Student: The target is peptide deformylase from Thermotogae, the enzyme that removes the formyl group from newly made proteins. Its site consists mostly of loops, with some helix and strand, and the binder is an 83-residue minibinder.

Target sequence: MVGMKVIHIGNPILRNVSESVEVFDDDLRAFVKELSKTMYVEDGVGLAAPQVAVSRRIFVYDPGDGLRVVINPEILSKSDEIVKMEEGCLSIPGIYADIDRPSAVRIHYQDEYGQHHEEDLTEYPARIVQHESDHLEGVLFVDYLSASKRAMLKPKLNQIIKESTR

Starting binder: MEETPEERRKRILNWAERVLEARYKKGEPHFGHRYGPGYLRYVRRKFKEYLKEAEESDYDDPLNREVIEKLKEAIKYLEERLQ

A model of the two together, with the target as the first chain:
């Protein structure tokens, strides 16, 4: 069976600020399972709840070595070191761009049972959690691009918006 | 709570197998869209780390041997793709 529908850039839900999760019950865990399935079906390395039209502070990710569930995340600190890495997004299919972000973060979050975790992340895990946390604030990675780069990508972005509405 | 060595090996094997499946997906655009050169370089480095760990293990374990062989195959594929 297929996962949930991933909404694309142009859908105003992607611009919502997501709401905190307060109840950690079986319905939440069932949603997390479906979100994870959707990520894998779509061959993604991460997926945030807003991308399936659910404005809750939930994302999942798997850089290749196992699923992580992240609820109510807070990035506590970011490294001074900035690195350039290519990003893509399931909500902006076919577009990739180099984005400058801190190389490392310390993040606090809850799992699907409400247990609290705090960890230091580097490399791709650090990149992914920053990207997915932005979704919870209604921020897309293309928002970081220069005006000239956004202009170059505008025809492809408009095509994506047109196709997703039809 | 803590991942066992067997669970870790199965997880690593799974990852290597997914990478190798991309060799046989002719005309499939999805793989290229999510796995740019930056990500593939990261995966290659992780697989080299896992390979070293597996080769230095004291266990005479059929699953560990399978992990070693699959990692070598995946690393070779990644190196060819990244040229």
């Amino acid at each position: 069976m297929v996962g949930m529908k991933v909404i694309h850039i142009g859908n105003p839900i992607l611009r919502n600020v997501s709401e905190s999760v307060e109840v950690f019950d079986d319905d939440l865990r069932a949603f997390v399972k479906e979100l994870s399935k959707t990520m894998y079906v779509e061959d993604g390395v991460g997926l945030a709840a807003p991308q399936v039209a659910v404005s809750r502070r939930i994302f999942v990710y798997d850089p290749g070595d196992g699923l992580r569930v992240v609820i109510n995340p807070e990035i506590l600190s970011k490294s001074d070191e900035i690195v350039k890495m290519e990003e893509g997004c399931l909500s902006i299919p076919g577009i990739y761009a180099d984005i400058d972000r801190p190389s490392a973060v310390r993040i606090h979050y809850q799992d699907e049972y409400g247990q609290h975790h705090e960890e230091d992340l580097t490399e791709y895990p650090a990149r992914i959690v920053q990207h997915e946390s932005d979704h919870l604030e209604g921020v897309l990675f293309v928002d970081y691009l220069s005006a000239s780069k956004r202009a170059m990508l505008k025809p492809k972005l408009n095509q994506i918006i047109k196709e997703s509405t039809r | 709570m803590e991942e066992t060595p067997e669970e870790r090996r199965k997880r690593i094997l799974n990852w290597a197998e997914r990478v190798l499946e991309a060799r046989y997906k002719k005309g499939e655009p999805h793989f290229g869209h999510r796995y740019g050169p930056g990500y593939l370089r990261y995966v290659r480095r992780k697989f080299k780390e896992y390979l070293k760990e597996a080769e230095e293990s004291d266990y005479d374990d059929p699953l560990n041997r399978e992990v070693i062989e699959k990692l070598k195959e995946a690393i070779k594929y990644l190196e060819e793709r990244l040229q």

Tutor: Every structure and outcome here is a computational prediction, and none comes from an assay. Each step is compared with the parent, the best design so far.

Student: Do the binder mutations R to Y at position 18 and Y to E at position 42 raise, lower or preserve binding?

Tutor: They are predicted to lower it. In the parent, R18 in helix 1 has no steady contact, while Y42 in helix 2 rests against target Y124 and P125. Losing that ring may hurt, but the mutations come together and the variant has no reliable pose to inspect.

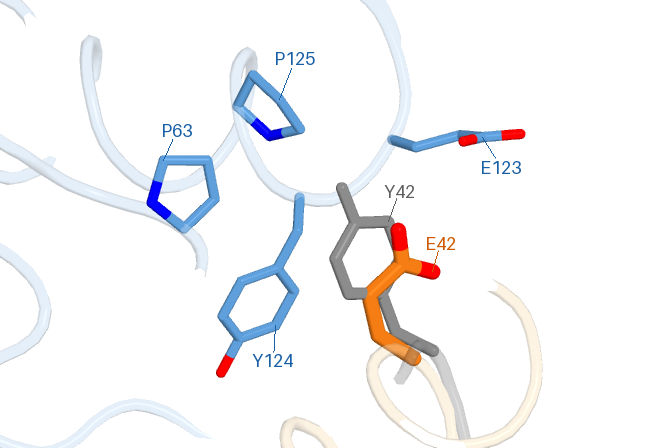
Y to E at position 42 near target P63, E123, Y124 and P125, with the old side chain gray, the new one orange and target residues blue. The close-ups each come from a single predicted structure, whose polar contacts are dashed; the text counts only contacts that most of the models share.

Student: What is expected of H to G at position 30?

Tutor: Binding is likely comparable, so the parent stays. This loop histidine has no lasting contact, and glycine only grazes target Y96.

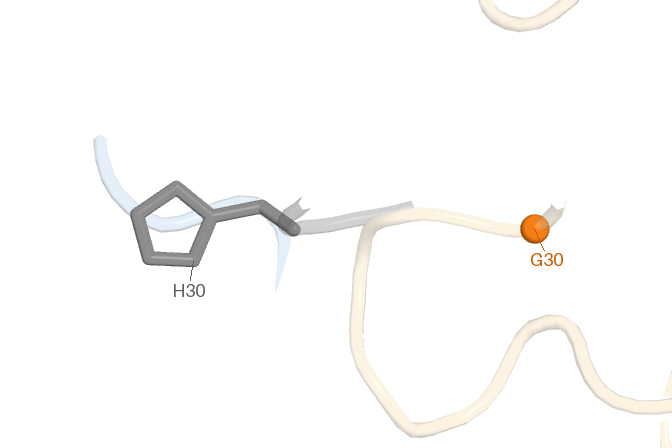
H to G at position 30, with the old binder laid onto the new pose.

Student: Is binding lower or higher after W to A at position 15?

Tutor: Higher in the prediction, making this the parent. Tryptophan in helix 1 lies against target P63, G64 and D65, whereas alanine meets only D65. The pose shifts: binder R18 reaches target Y40, binder R11 moves its packing from target D65 to G66, and binder Y39 trades a hydrogen bond to target P63 for packing against G64. A smaller side chain may let the helix settle better.

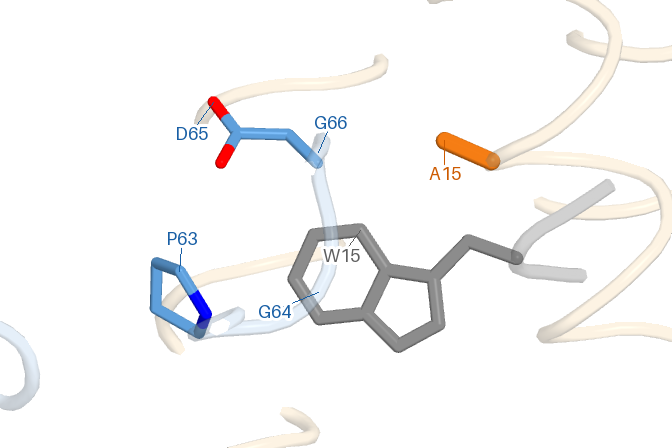
W to A at position 15 beside target P63 through G66.

Student: Would R to P at position 34 tighten or loosen the grip?

Tutor: Loosen it, as modelled. The binder loop loses a backbone-to-backbone hydrogen bond with target D43 and leans on target G44 instead. Proline's rigid ring and missing amide hydrogen could explain that.

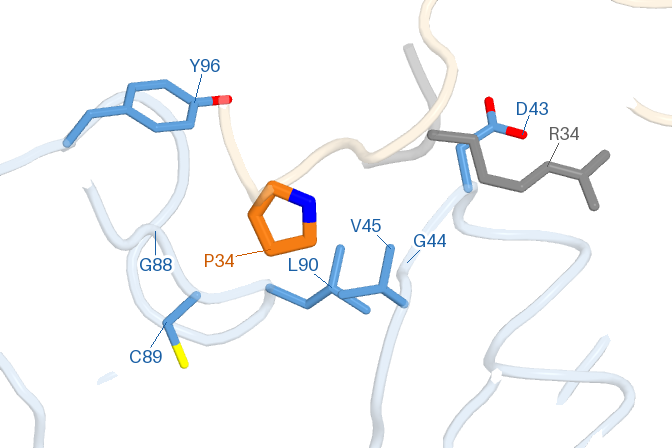
R to P at position 34 near target D43, G44, V45 and Y96, with the old binder overlaid on the new pose.

Student: Are R to K at position 11 and K to G at position 25 harmful or helpful?

Tutor: The pair is predicted to be harmful. In helix 1, R11 hydrogen-bonds to the backbone of target D65, while the shorter lysine just brushes target G66 and L67. Glycine removes binder K25's salt bridge to target D43. Either loss could be responsible.

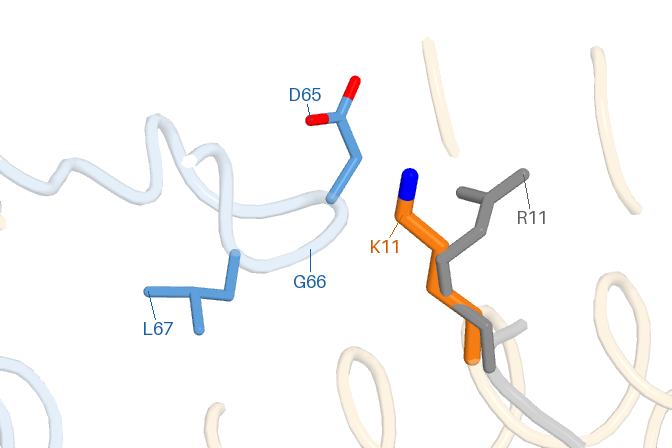
R to K at position 11 beside target D65, G66 and L67.

Student: How would R to L at position 34 change engagement?

Tutor: It weakens predicted engagement. Leucine meets target V45, and binder Y39 gains a backbone hydrogen bond with target Y124. As with proline, though, the backbone bond to target D43 goes and binder V43 leaves target G64, which may outweigh those gains.

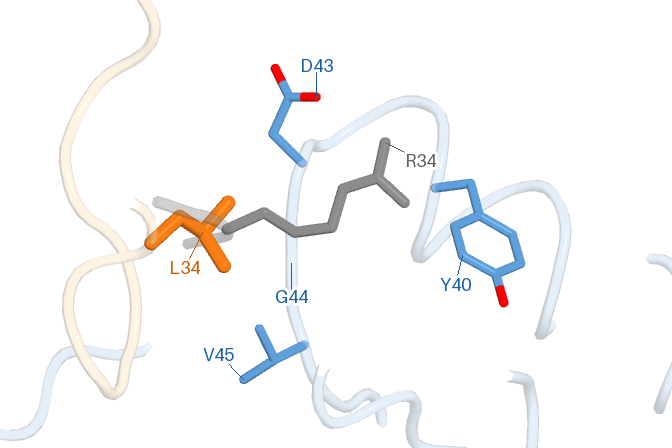
R to L at position 34 near target Y40, D43, G44 and V45.

Student: Do H to M at position 33 and V to T at position 43 raise, lower or preserve binding?

Tutor: They raise computed binding, and both carry forward. In the loop, histidine skims many target residues and methionine skims just V45 and Y124. Position 43 in helix 2 stays against target G64, while binder Y42 gains packing against target D65. That might help, but neither mutation can take the credit alone.

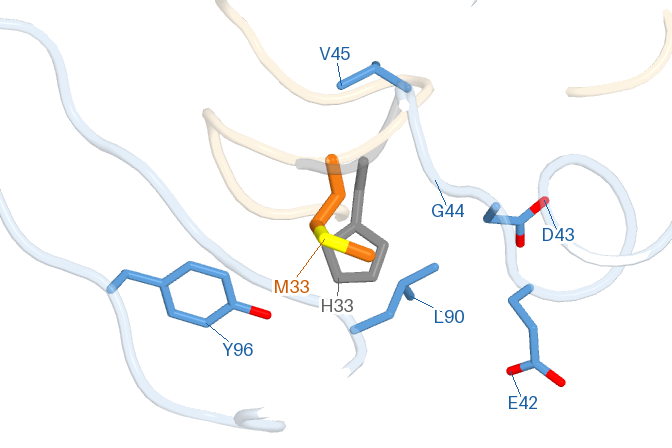
H to M at position 33 near target E42 through V45, L90 and Y96.

Student: What is the expected outcome of M to L at position 33?

Tutor: Likely comparable, so methionine stays. Both hydrophobic side chains make only glancing contact with target V45 and Y124.

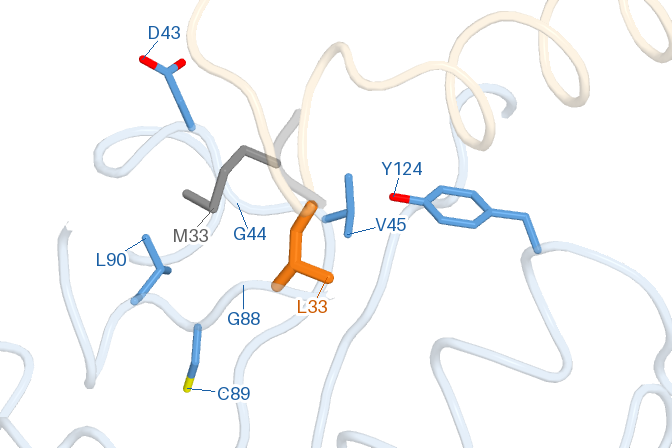
M to L at position 33 near target V45, G88, L90 and Y124.

Student: Is binding lower or higher after Y to W at position 39?

Tutor: Neither; the prediction is essentially the same, and tyrosine stays. Both rings reach from helix 2 to target G64 and Y124. Tryptophan exchanges target P63 for V45, and binder Y35 gains a hydrogen bond to target D43. Either aromatic seems to fit.

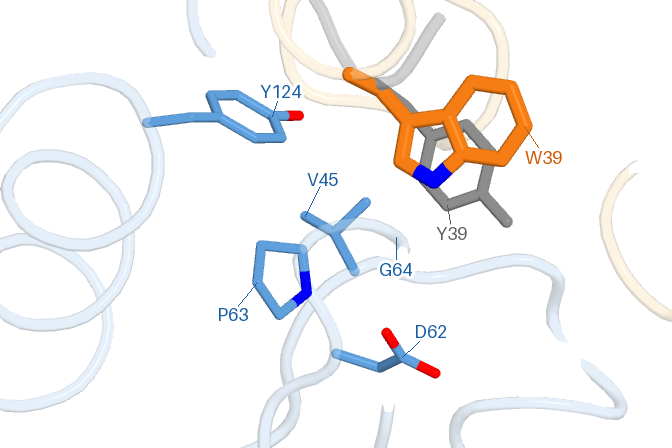
Y to W at position 39 among target V45, P63, G64 and Y124.

Student: Would G to T at position 32 tighten or loosen the grip?

Tutor: Neither is expected, and the parent stands. This loop position merely swaps faint contacts with target E86, G88 and Y124 for one with Y96.

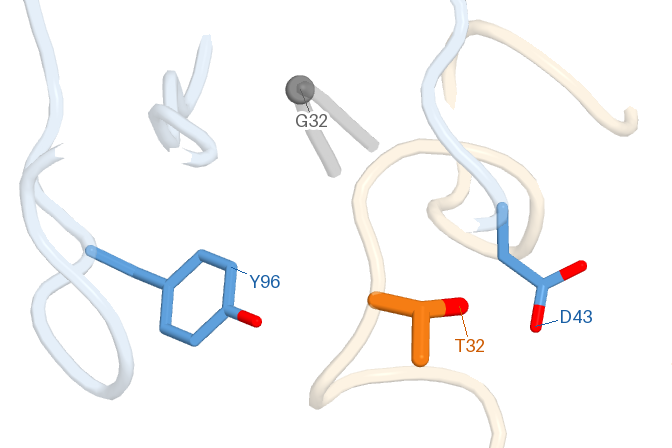
G to T at position 32 near target D43 and Y96, with the old binder overlaid on the new pose.

Student: Is F to Q at position 47 harmful or helpful?

Tutor: Very harmful, by prediction. Phenylalanine in helix 2 presses against target D65, while glutamine hardly reaches target G64. Binder T43 leaves that glycine, and binder Y50 loses its hydrogen bond to target D65. Despite new loop contacts with target P93 and Y96, the flexible polar side chain seems to seat this helix less well.

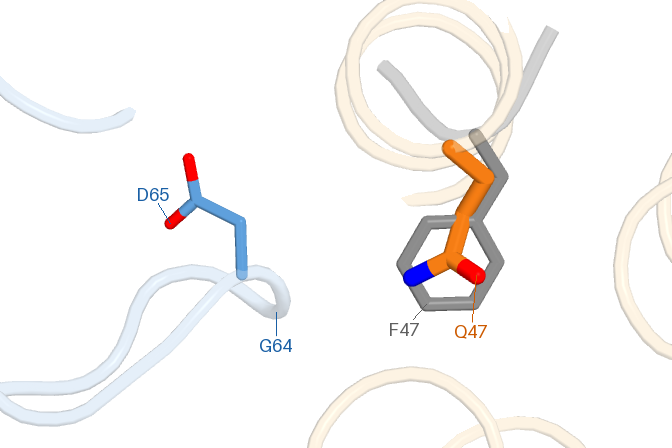
F to Q at position 47 beside target G64 and D65.

Student: What is expected of R to V at position 18 with R to L at position 34?

Tutor: Likely comparable binding, so neither is kept. Valine retains only a trace of the contact with target Y40. Leucine loses the salt bridge that binder R34 makes with target D43 in this parent, but forms a backbone bond there, while binder F31 and G32 gain backbone bonds with target Y124. These may compensate, suggesting that leucine's cost depends on its surroundings.

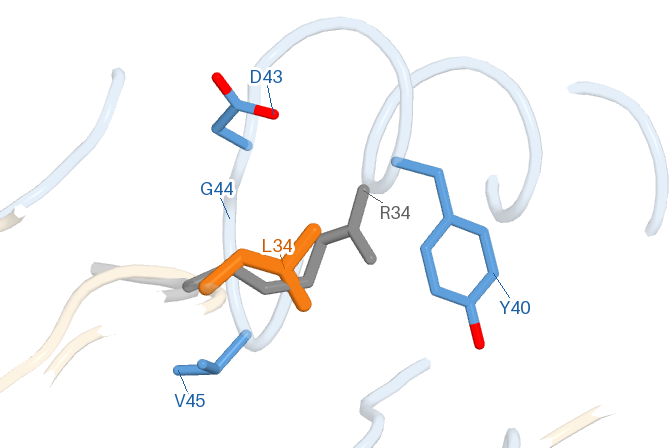
R to L at position 34 beside target Y40 and D43 through V45.

Student: How would Y to R at position 35 change engagement?

Tutor: It greatly strengthens modelled engagement and gives a new parent. The loop tyrosine only grazes target D43. Arginine forms a salt bridge with it, hydrogen-bonds to the backbone of target D43 and G44, and lies against V45. Its positive, donor-rich tip plausibly suits this cluster of oxygens. Binder R34 now pairs with target E86, and binder H30 and F31 engage target Y96 and P93, respectively.

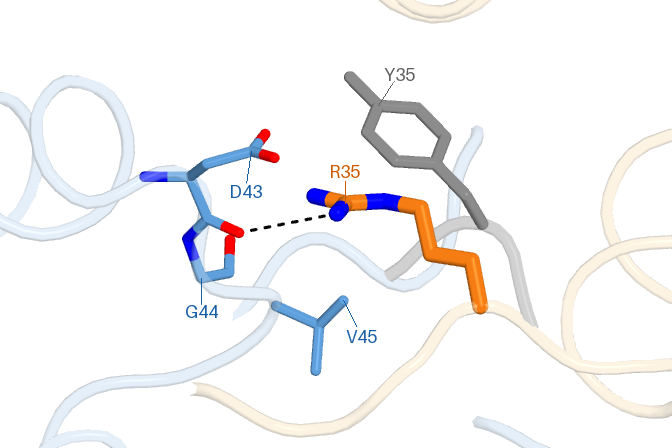
Y to R at position 35 near target D43, G44 and V45, with the old binder overlaid on the new pose.

Student: Is binding lower or higher after A to W at position 15?

Tutor: Far lower, as computed. Tryptophan adds contact with target G64, and binder R18 leaves target Y40 to bond with that glycine. Binder R35 loses its hold on the target's D43 backbone and V45. As the earlier step here suggests, bulk may disturb better contacts elsewhere.

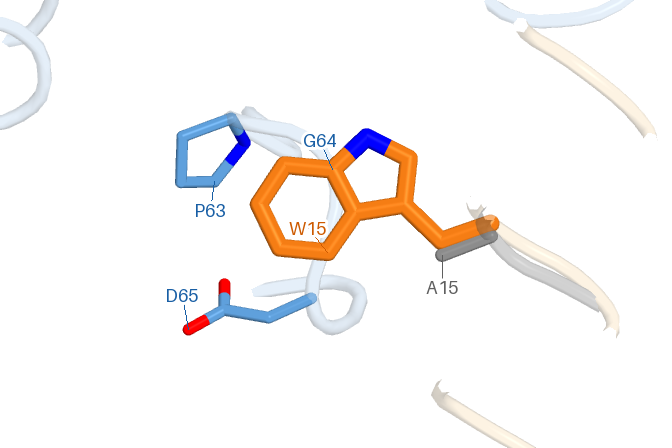
A to W at position 15 near target P63, G64 and D65, with the old binder overlaid on the new pose.

Student: Would V to E at position 19 with K to R at position 25 tighten or loosen the grip?

Tutor: They are predicted to loosen it greatly. In the parent's helix 1, V19 brushes target G64 and K25 forms a salt bridge with target D43. Glutamate might be repelled by this acidic region, but without a dependable pose, contacts cannot explain the result or separate the mutations.

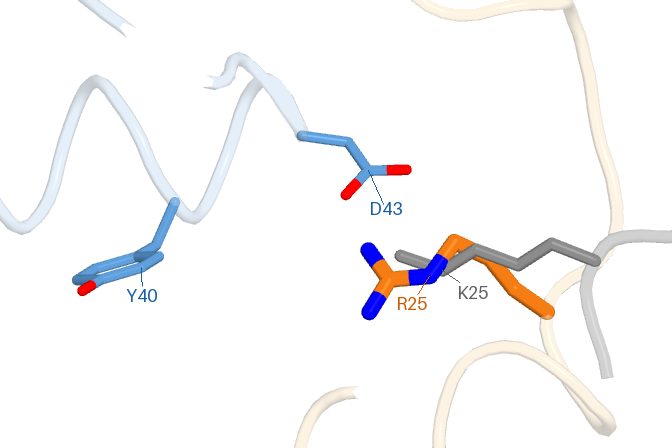
K to R at position 25 beside target Y40 and D43.

Student: Which design is best overall?

Tutor: The one combining W to A at position 15, H to M at position 33, Y to R at position 35 and V to T at position 43. Its predicted binding is far better than the start's, and its interface is confidently modelled.

Final binder: MEETPEERRKRILNAAERVLEARYKKGEPHFGMRRGPGYLRYTRRKFKEYLKEAEESDYDDPLNREVIEKLKEAIKYLEERLQ

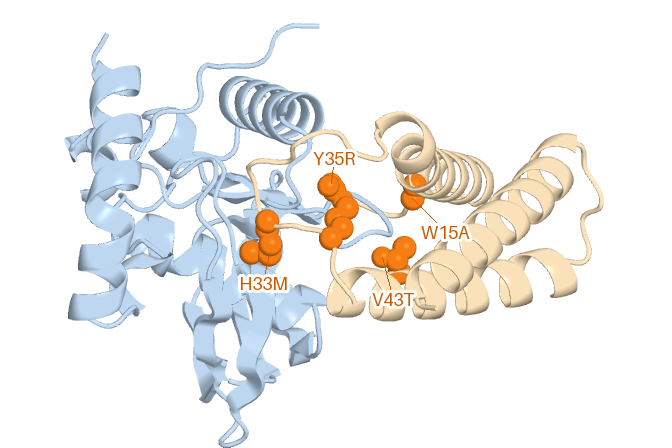
The final complex, with the target pale blue, the binder pale orange and side chains that differ from the start as orange spheres.

Student: What does this target want from a binder?

Tutor: The predictions favor positive side chains facing its acids: above all binder R35 at target D43, with binder K25, R34 and R45 meeting target D43, E86 and E123, respectively. They also favor aromatics along helix 2, with binder F47 and Y50 against target D65, and binder Y42 and either tyrosine or tryptophan at 39 against target Y124. Binder M33 and T43 are supported as a pair, while R45 and Y50 are supported only by their contacts.

On the binder, the predictions prefer a small residue to tryptophan at 15, and disfavor glutamine at 47 and proline at 34, where leucine is at best tolerated. Glutamate at 19 or 42 is also suspect, though each appears only alongside another mutation.